Substitutions in a nanobody against bacterial FabZ

The surface that this nanobody covers on FabZ, the bacterial 3-hydroxyacyl-[acyl-carrier-protein] dehydratase, has three parts: the N-terminus with the helix that follows it, a stretch of β-strand, and the end of another helix where it runs into a loop. All structures and binding effects described here are a model's predictions, plausible estimates that have not been measured.

Target sequence: MLDVKQIQKLLPHRYPFLLVDRVLEVTADSITAIKNVTVNEEFFNGHFPNQPIMPGVLQIEALAQVAGIYALSQPAAPQDVTTLFAGVDGVKWKKPVLPGDQLKLTVKIVKMRNPLIICQGTASVNEETVCEVAEMKMMILKQP

Starting nanobody: EVQLVESGGGLVQAGGSLRLSCVASGITLGDYYMAWYRQPPGNERDWVATIFMSATFYADSVKGRFTVSRDNAKNTLYLQMNSLEPEDTATYYCWDRFNGIWGQGTLVTVSS

Predicted starting complex, target first:
């Protein structure tokens, strides 16, 4: 299990945009992580007043950060790099994500050839899918 | 102080086997990112194998012959090297990515 200090050695993201609390498992072609969605999340201030619902786009971002941990941990990964979206396809949101939910974030690596990463993502709460992403394309870029 | 100490190197004939050990002190290895590298005489240090949680990765030159593993109870990383070739001759190092620590190395010499 990776803690947040170790995640921060792999990803450049920081508060309030770091959306991965723990990495639970890494296999040859997958990574599983969690995010605890709390009442204290910054995005609930505006989304929505009197009805806190995690924005669906931030669920995609959380999955992308999990993919980034896998990519930037690879033995051949360049130093001082980050990942950016190049495309996202086939997104479905099945249930709202609320304060008190724990997201289980699972990313399956389809293809990875520097600088390109193609993967699939699933977010679930209590074993029920809340978000699916059929394809995420990301590019590795050198940090300035 | 944090240290990684490799052992198990030596002289072996081609086709033989060795098991390298990397014992950690001052830290707990855990389930994080550990790797083996090797430096052939007169050459740069090359990546050999990585273990990261449940995943293992290997350089093409050693795939099928070498196996990386760890024993967290003994705080020890292993490299099992089978079917050794003269081209495997090098000083072998273990590496902890998250702490940025290298071991001192252990020399493996494979004679034909």
């Amino acid at each position: 299990m990776l803690d947040v200090k170790q995640i921060q050695k792999l990803l450049p993201h920081r508060y309030p945009f770091l959306l991965v609390d723990r990495v639970l498992e890494v296999t040859a072609d997958s990574i599983t992580a969690i995010k605890n969605v709390t009442v204290n999340e910054e995005f609930f201030n505006g989304h929505f007043p009197n009805q806190p619902i995690m924005p669906g786009v931030l669920q995609i971002e959380a999955l992308a950060q999990v993919a980034g941990i896998y990519a930037l941990s690879q033995p051949a990964a360049p130093q001082d790099v980050t990942t950016l979206f190049a495309g996202v396809d086939g997104v479905k949101w099945k249930k709202p994500v609320l304060p008190g939910d724990q997201l289980k974030l699972t990313v399956k690596i389809v293809k990875m050839r520097n600088p390109l990463i193609i993967c699939q993502g699933t977010a679930s709460v209590n074993e029920e899918t809340v978000c699916e992403v059929a394809e995420m394309k990301m590019m590795i870029l050198k940090q300035p | 102080e944090v240290q990684l100490v490799e052992s198990g190197g030596g002289l072996v004939q081609a086709g033989g086997s060795l098991r390298l050990s990397c014992v950690a002190s001052g830290i707990t290895l855990g389930d994080y990112y550990m790797a083996w590298y090797r430096q052939p005489p007169g050459n740069e240090r090359d990546w050999v194998a990585t273990i990261f949680m449940s995943a293992t990765f290997y350089a093409d030159s050693v795939k099928g012959r070498f196996t990386v593993s760890r024993d967290n109870a003994k705080n020890t990383l292993y490299l099992q090297m089978n079917s050794l070739e003269p081209e495997d001759t090098a000083t072998y190092y273990c590496w902890d990515r998250f702490n940025g620590i290298w071991g001192q190395g252990t020399l493996v010499t494979v004679s034909s």

Residues are numbered sequentially along each chain, not by an antibody scheme. At the start, the binder's CDR1 touches target Met1, Gln6 and Ser73. CDR2 lies along the strand from Val23 to Thr27 and also reaches Leu2 and Ser73 to Pro75. CDR3 meets Leu2, Lys9, Leu10, Leu72 and Ser73. Each round makes one substitution in the running best and compares the two.

Round 1. With A55I, binding is expected to decrease relative to the running best, here the starting design. Binder Ala55, in CDR2, forms a backbone-to-backbone hydrogen bond with target Val26 and rests against Val26 and Thr27. The isoleucine variant cannot be placed on the target with confidence. A bulky, β-branched side chain may be hard to fit where the two backbones come so close. Alanine stays.

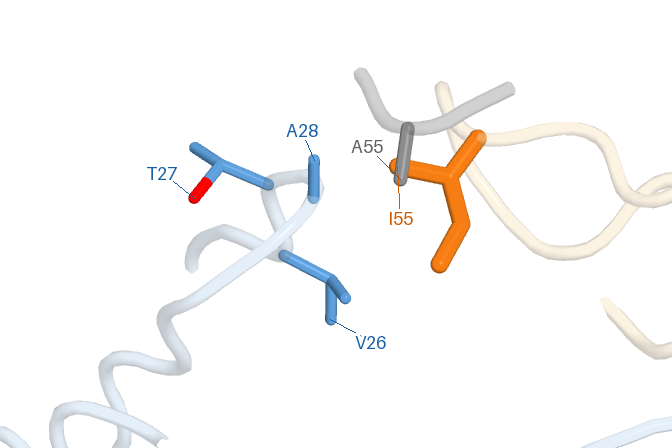
A55I beside target Val26, Thr27 and Ala28, with the old side chain in gray, the new one in orange and target residues in blue. Here and below, any dashes link polar atoms that lie close in one sampled model; the discussion ignores those that don't recur across predictions.

Round 2. The M53N variant is predicted to bind far worse than the running best. Binder Met53, also in CDR2, lies across target Val23, Leu24, Glu25 and Val26. Asparagine is shorter and polar, so it probably cannot cover this largely nonpolar stretch of strand. No reliable binding mode emerges, and methionine is kept.

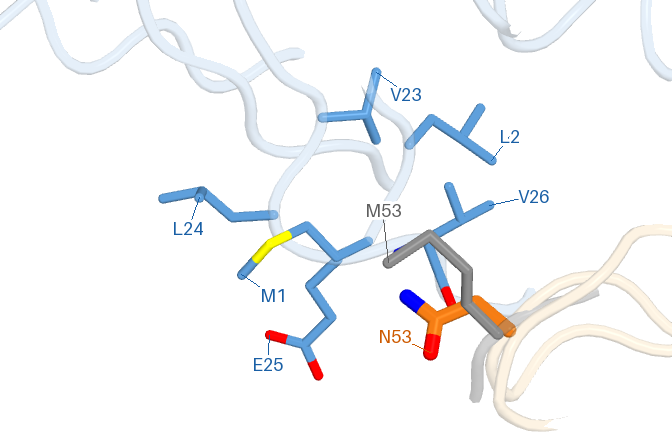
M53N with target Met1, Leu2 and Val23 through Val26.

Round 3. For F98H, the predicted binding outlook is strongly negative. Binder Phe98, in CDR3, sits against target Leu2, Lys9 and Leu10, and its backbone hydrogen-bonds to Lys9. Histidine keeps a flat ring, but a smaller and more polar one, likely a poor partner for two leucines. The modelled complex becomes uncertain, and the substitution is dropped.

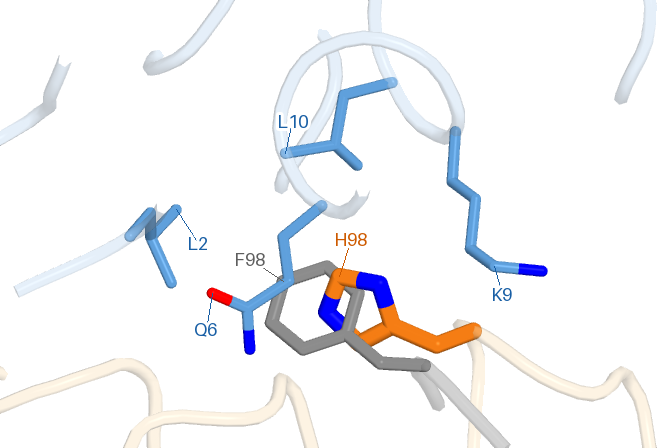
F98H with target Leu2, Gln6, Lys9 and Leu10.

Round 4. S54K improves predicted affinity for the target. Binder Ser54, in CDR2, contributes only a backbone-to-backbone hydrogen bond with target Val26. Lysine preserves that bond, lays its side chain against Glu25 and Thr27, and forms a salt bridge with Glu25. Neighboring binder Met53 also picks up target Met1. The gain plausibly comes from pairing a long, positive side chain with an acidic residue on the strand. S54K enters the running best.

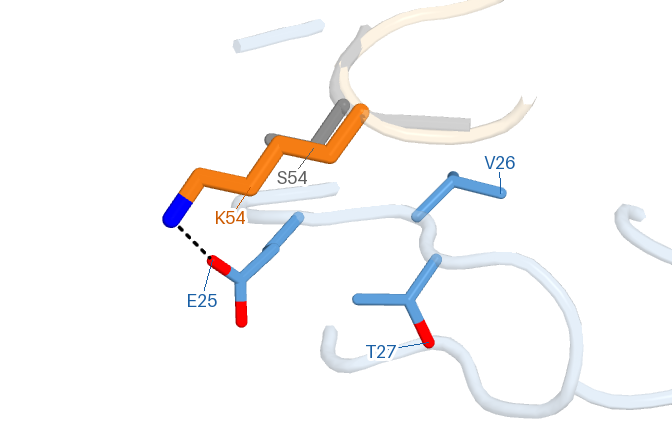
S54K with target Glu25, Val26 and Thr27.

Round 5. Once F98N is introduced, binding is expected to fall sharply. In the running best, binder Phe98 touches target Leu2, Gln6 and Leu10 and keeps its backbone bond to Lys9. With asparagine, the model finds no convincing placement. Taken with the histidine result, this suggests that the site needs a large nonpolar face that a polar group cannot replace. Phe98 remains.

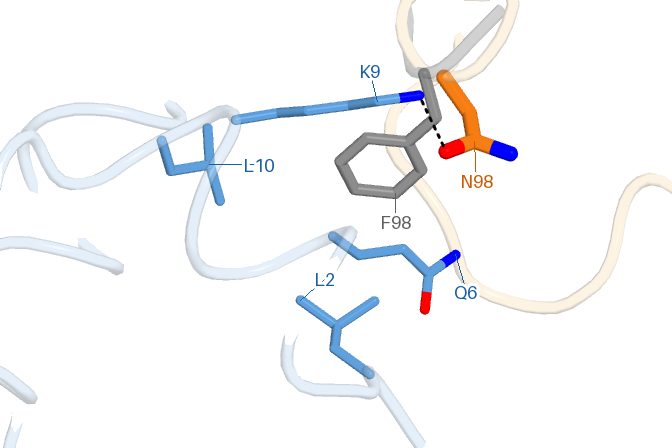
F98N with target Leu2, Gln6, Lys9 and Leu10.

Round 6. The D31N variant is predicted to bind better than the running best. Binder Asp31, in CDR1, hydrogen-bonds to the backbone of target Met1, whereas Asn31 has no persistent contact. The contacts around it shift: the backbone of binder Gly30 bonds to target Gln6, and binder Tyr32 touches Met1 and bonds to its backbone. Meanwhile, binder Met53 loses target Met1 and Val23. Removing the charge may let CDR1 settle differently, but this mix of gains and losses does not clearly explain the result. D31N is carried forward.

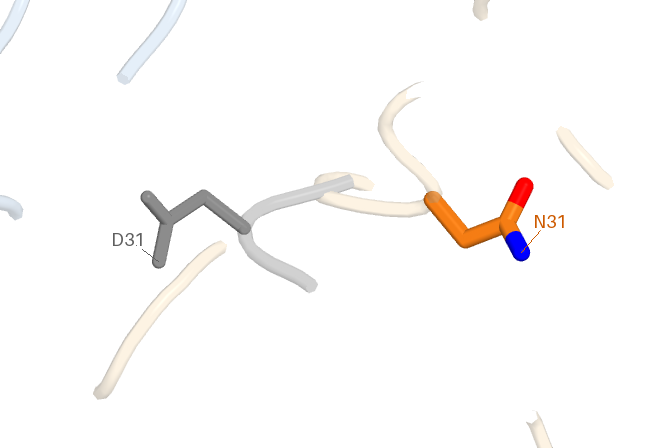
D31N, with the old binder laid onto the new pose and no target residue near enough to draw.

Round 7. For M53L, the computed binding outlook is very unfavorable. Binder Met53 now touches only target Glu25 and Val26, yet replacing it with leucine leaves no trustworthy pose. Leucine is hydrophobic too, so nonpolar character alone seems insufficient. Methionine's longer, unbranched and flexible side chain may be what fits. The running best is unchanged.

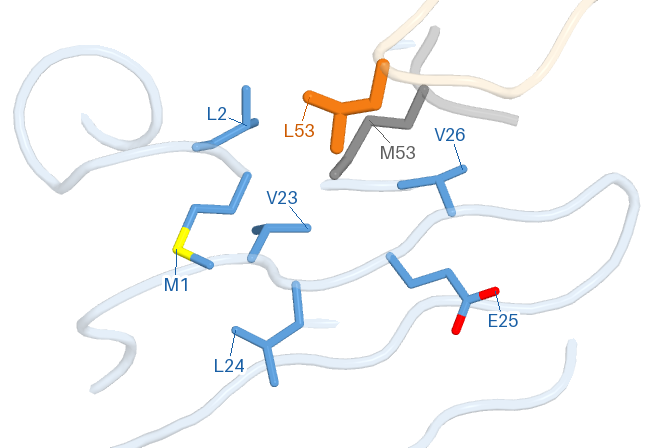
M53L with target Met1, Leu2 and Val23 through Val26.

Round 8. Y33D greatly weakens predicted affinity. Binder Tyr33, in CDR1, leans on target Ser73 and hydrogen-bonds to its backbone at the end of the helix. Aspartate is much shorter, and its negative charge would be unwelcome near the carbonyls exposed at a helix's C-terminal end. Either could explain why the variant has no well-defined position on the target. Tyrosine is retained.

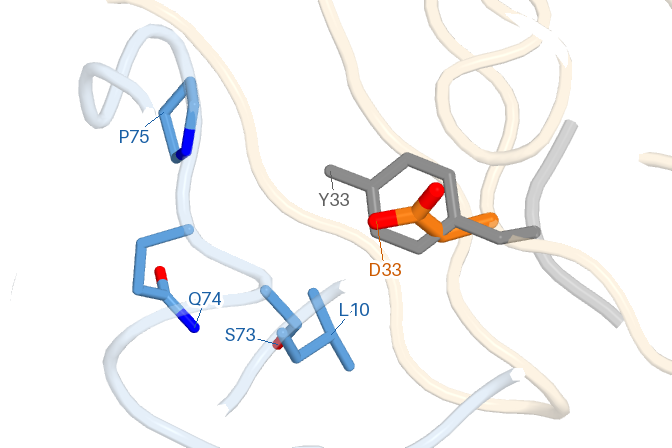
Y33D with target Leu10, Ser73, Gln74 and Pro75.

Round 9. With F57W in place, binding is expected to increase. Binder Phe57, in CDR2, rests on target Gln74 and Pro75. Tryptophan keeps both contacts, extends to Tyr70 and adds a hydrogen bond to Gln74. Elsewhere, binder Met53 regains target Met1 and Val23, while the Gly30 and Tyr32 contacts acquired in round 6 disappear. The larger ring probably helps by covering more of the junction between helix and loop. F57W joins S54K and D31N.

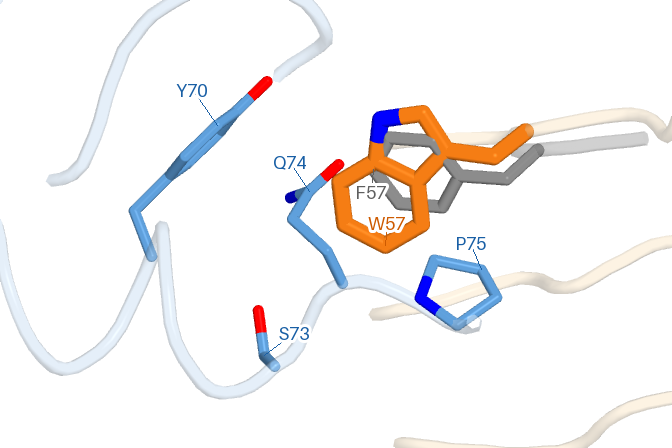
F57W with target Tyr70, Ser73, Gln74 and Pro75.

Round 10. M53L, tried on the new running best, is predicted to bind far worse. Here binder Met53 spans target Met1, Leu2 and all of Val23 through Val26. Leucine reaches only Leu2, Glu25 and Val26, and binder Lys54 loses its contact with target Thr27. The smaller footprint supports the idea that methionine's reach matters, since it bridges the N-terminus and the strand. The substitution is set aside.

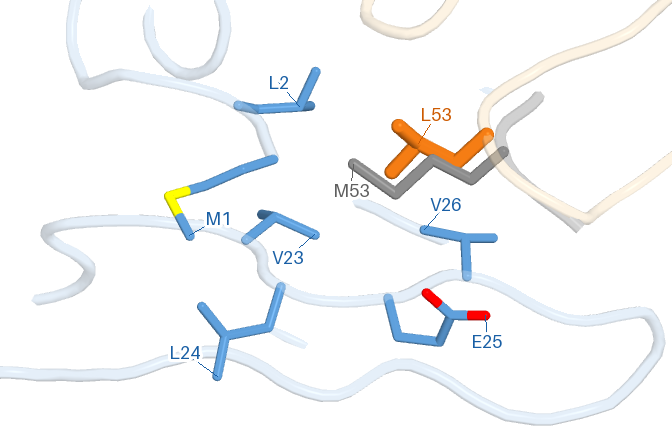
M53L with target Met1, Leu2 and Val23 through Val26.

Round 11. For F52L, the predicted binding outlook is negative. Binder Phe52, in CDR2, touches all three parts of the site, at target Leu2, Val26 and Ser73. Leucine holds the first two but loses Ser73, and binder Arg97 gives up its hydrogen bond to the Ser73 backbone. The smaller side chain appears unable to span the gap. Phe52 stays.

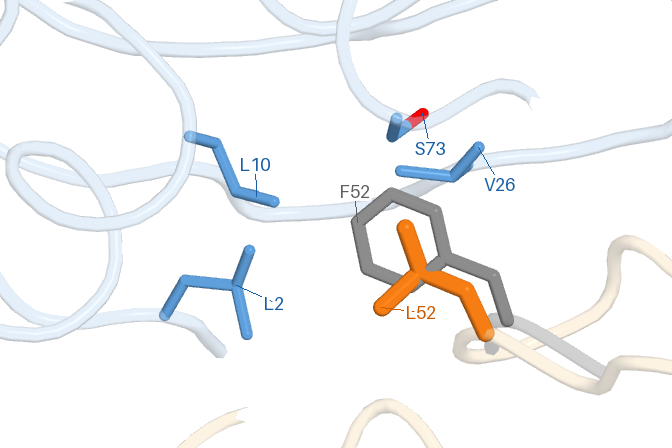
F52L with target Leu2, Leu10, Val26 and Ser73.

Round 12. T56I raises predicted affinity. Neither threonine nor isoleucine at this CDR2 position touches the target consistently, so the contacts do not explain the gain. Isoleucine favors an extended backbone and might steady the segment between binder Ala55 and Trp57, but that is conjecture. T56I becomes part of the running best.

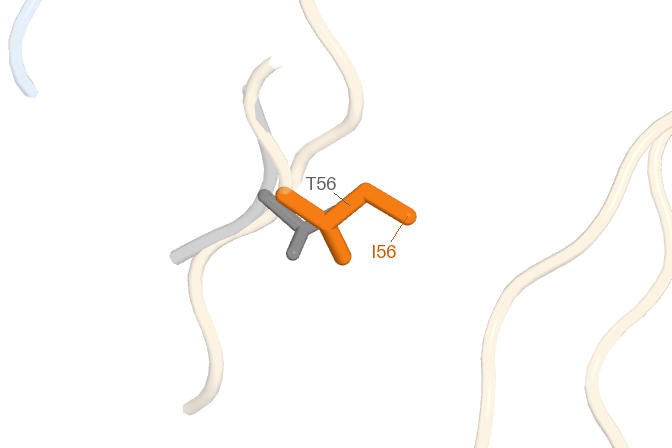
T56I, with no target residue close enough to be shown.

Round 13. When M53L is made alongside Ile56, binding is expected to decrease. Of the target residues that binder Met53 covers, leucine keeps Glu25 and Val26 and loses Met1, Leu2, Val23 and Leu24. The penalty is less severe than in rounds 7 and 10, but again suggests inadequate reach. Methionine is kept.

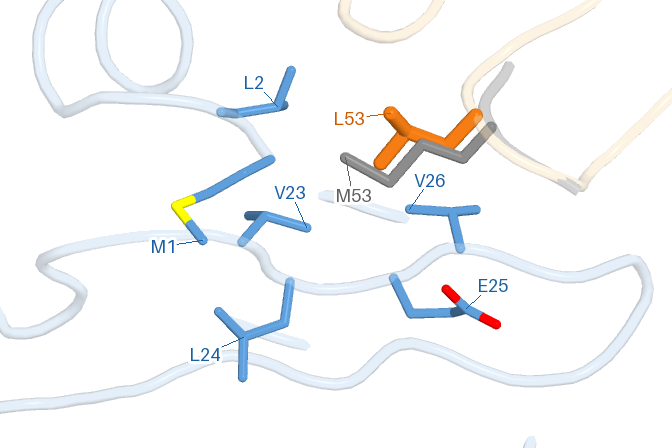
M53L with target Met1, Leu2 and Val23 through Val26.

Round 14. The F52L variant of this running best is predicted to bind worse. Leucine again touches target Leu2 and Val26 but not Ser73. Binder Asn31 now contacts target Met1 and bonds to its backbone, and binder Trp57 forms a Gln74 hydrogen bond that the running best lacks. These additions apparently do not make up for the missing ring, and the variant is discarded.

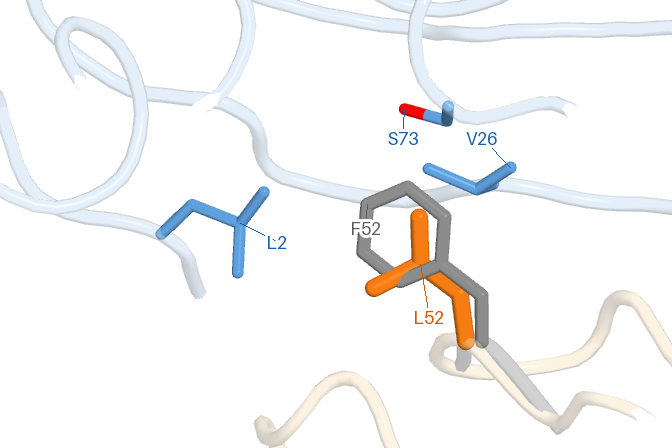
F52L with target Leu2, Val26 and Ser73.

Round 15. For Y33T, the modelled binding outlook is strongly negative. Binder Tyr33 still packs against target Ser73 and bonds to its backbone, while the threonine variant yields no dependable pose. Threonine offers a hydroxyl without a charge, so charge alone is unlikely to be the problem at this position. Both replacements probably lack tyrosine's length and ring. Tyr33 remains.

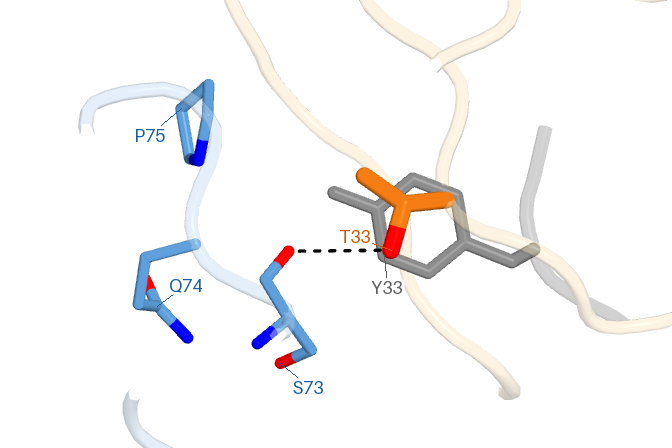
Y33T with target Ser73, Gln74 and Pro75.

The best design overall is the one from round 12, carrying D31N, S54K, T56I and F57W. It has a confidently modelled interface and is predicted to bind far better than the starting nanobody.

Final nanobody: EVQLVESGGGLVQAGGSLRLSCVASGITLGNYYMAWYRQPPGNERDWVATIFMKAIWYADSVKGRFTVSRDNAKNTLYLQMNSLEPEDTATYYCWDRFNGIWGQGTLVTVSS

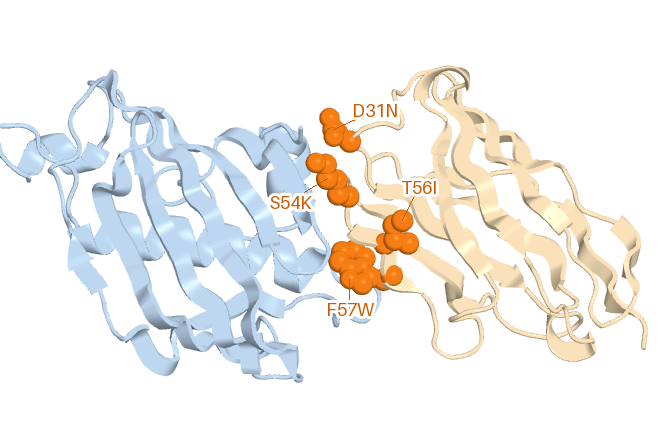
The final complex, with the target in pale blue, the binder in pale orange and the side chains that differ from the start as orange spheres.

On this target, the predictions favor large side chains that link the parts of the site. These are binder Met53 between the N-terminus and the strand, Phe52 among Leu2, Val26 and Ser73, Phe98 against Leu2 and Leu10, and Tyr33 reaching Ser73. Along the strand, they favor backbone pairing with target Val26, a small residue at binder position 55, and lysine at 54 opposite Glu25. A broad tryptophan ring at 57 suits target Tyr70, Gln74 and Pro75, although its hydrogen bond comes and goes.

Binder Trp47 and Thr50 on target Pro75, and Arg97 at the helix end, also belong to the interface but are untested. Asn31 and Ile56 are favored without steady contacts of their own. The changes to avoid, by these predictions, are shorter or more polar side chains at binder positions 33, 52, 53 and 98, including seemingly conservative leucines at 52 and 53, and branched bulk at 55.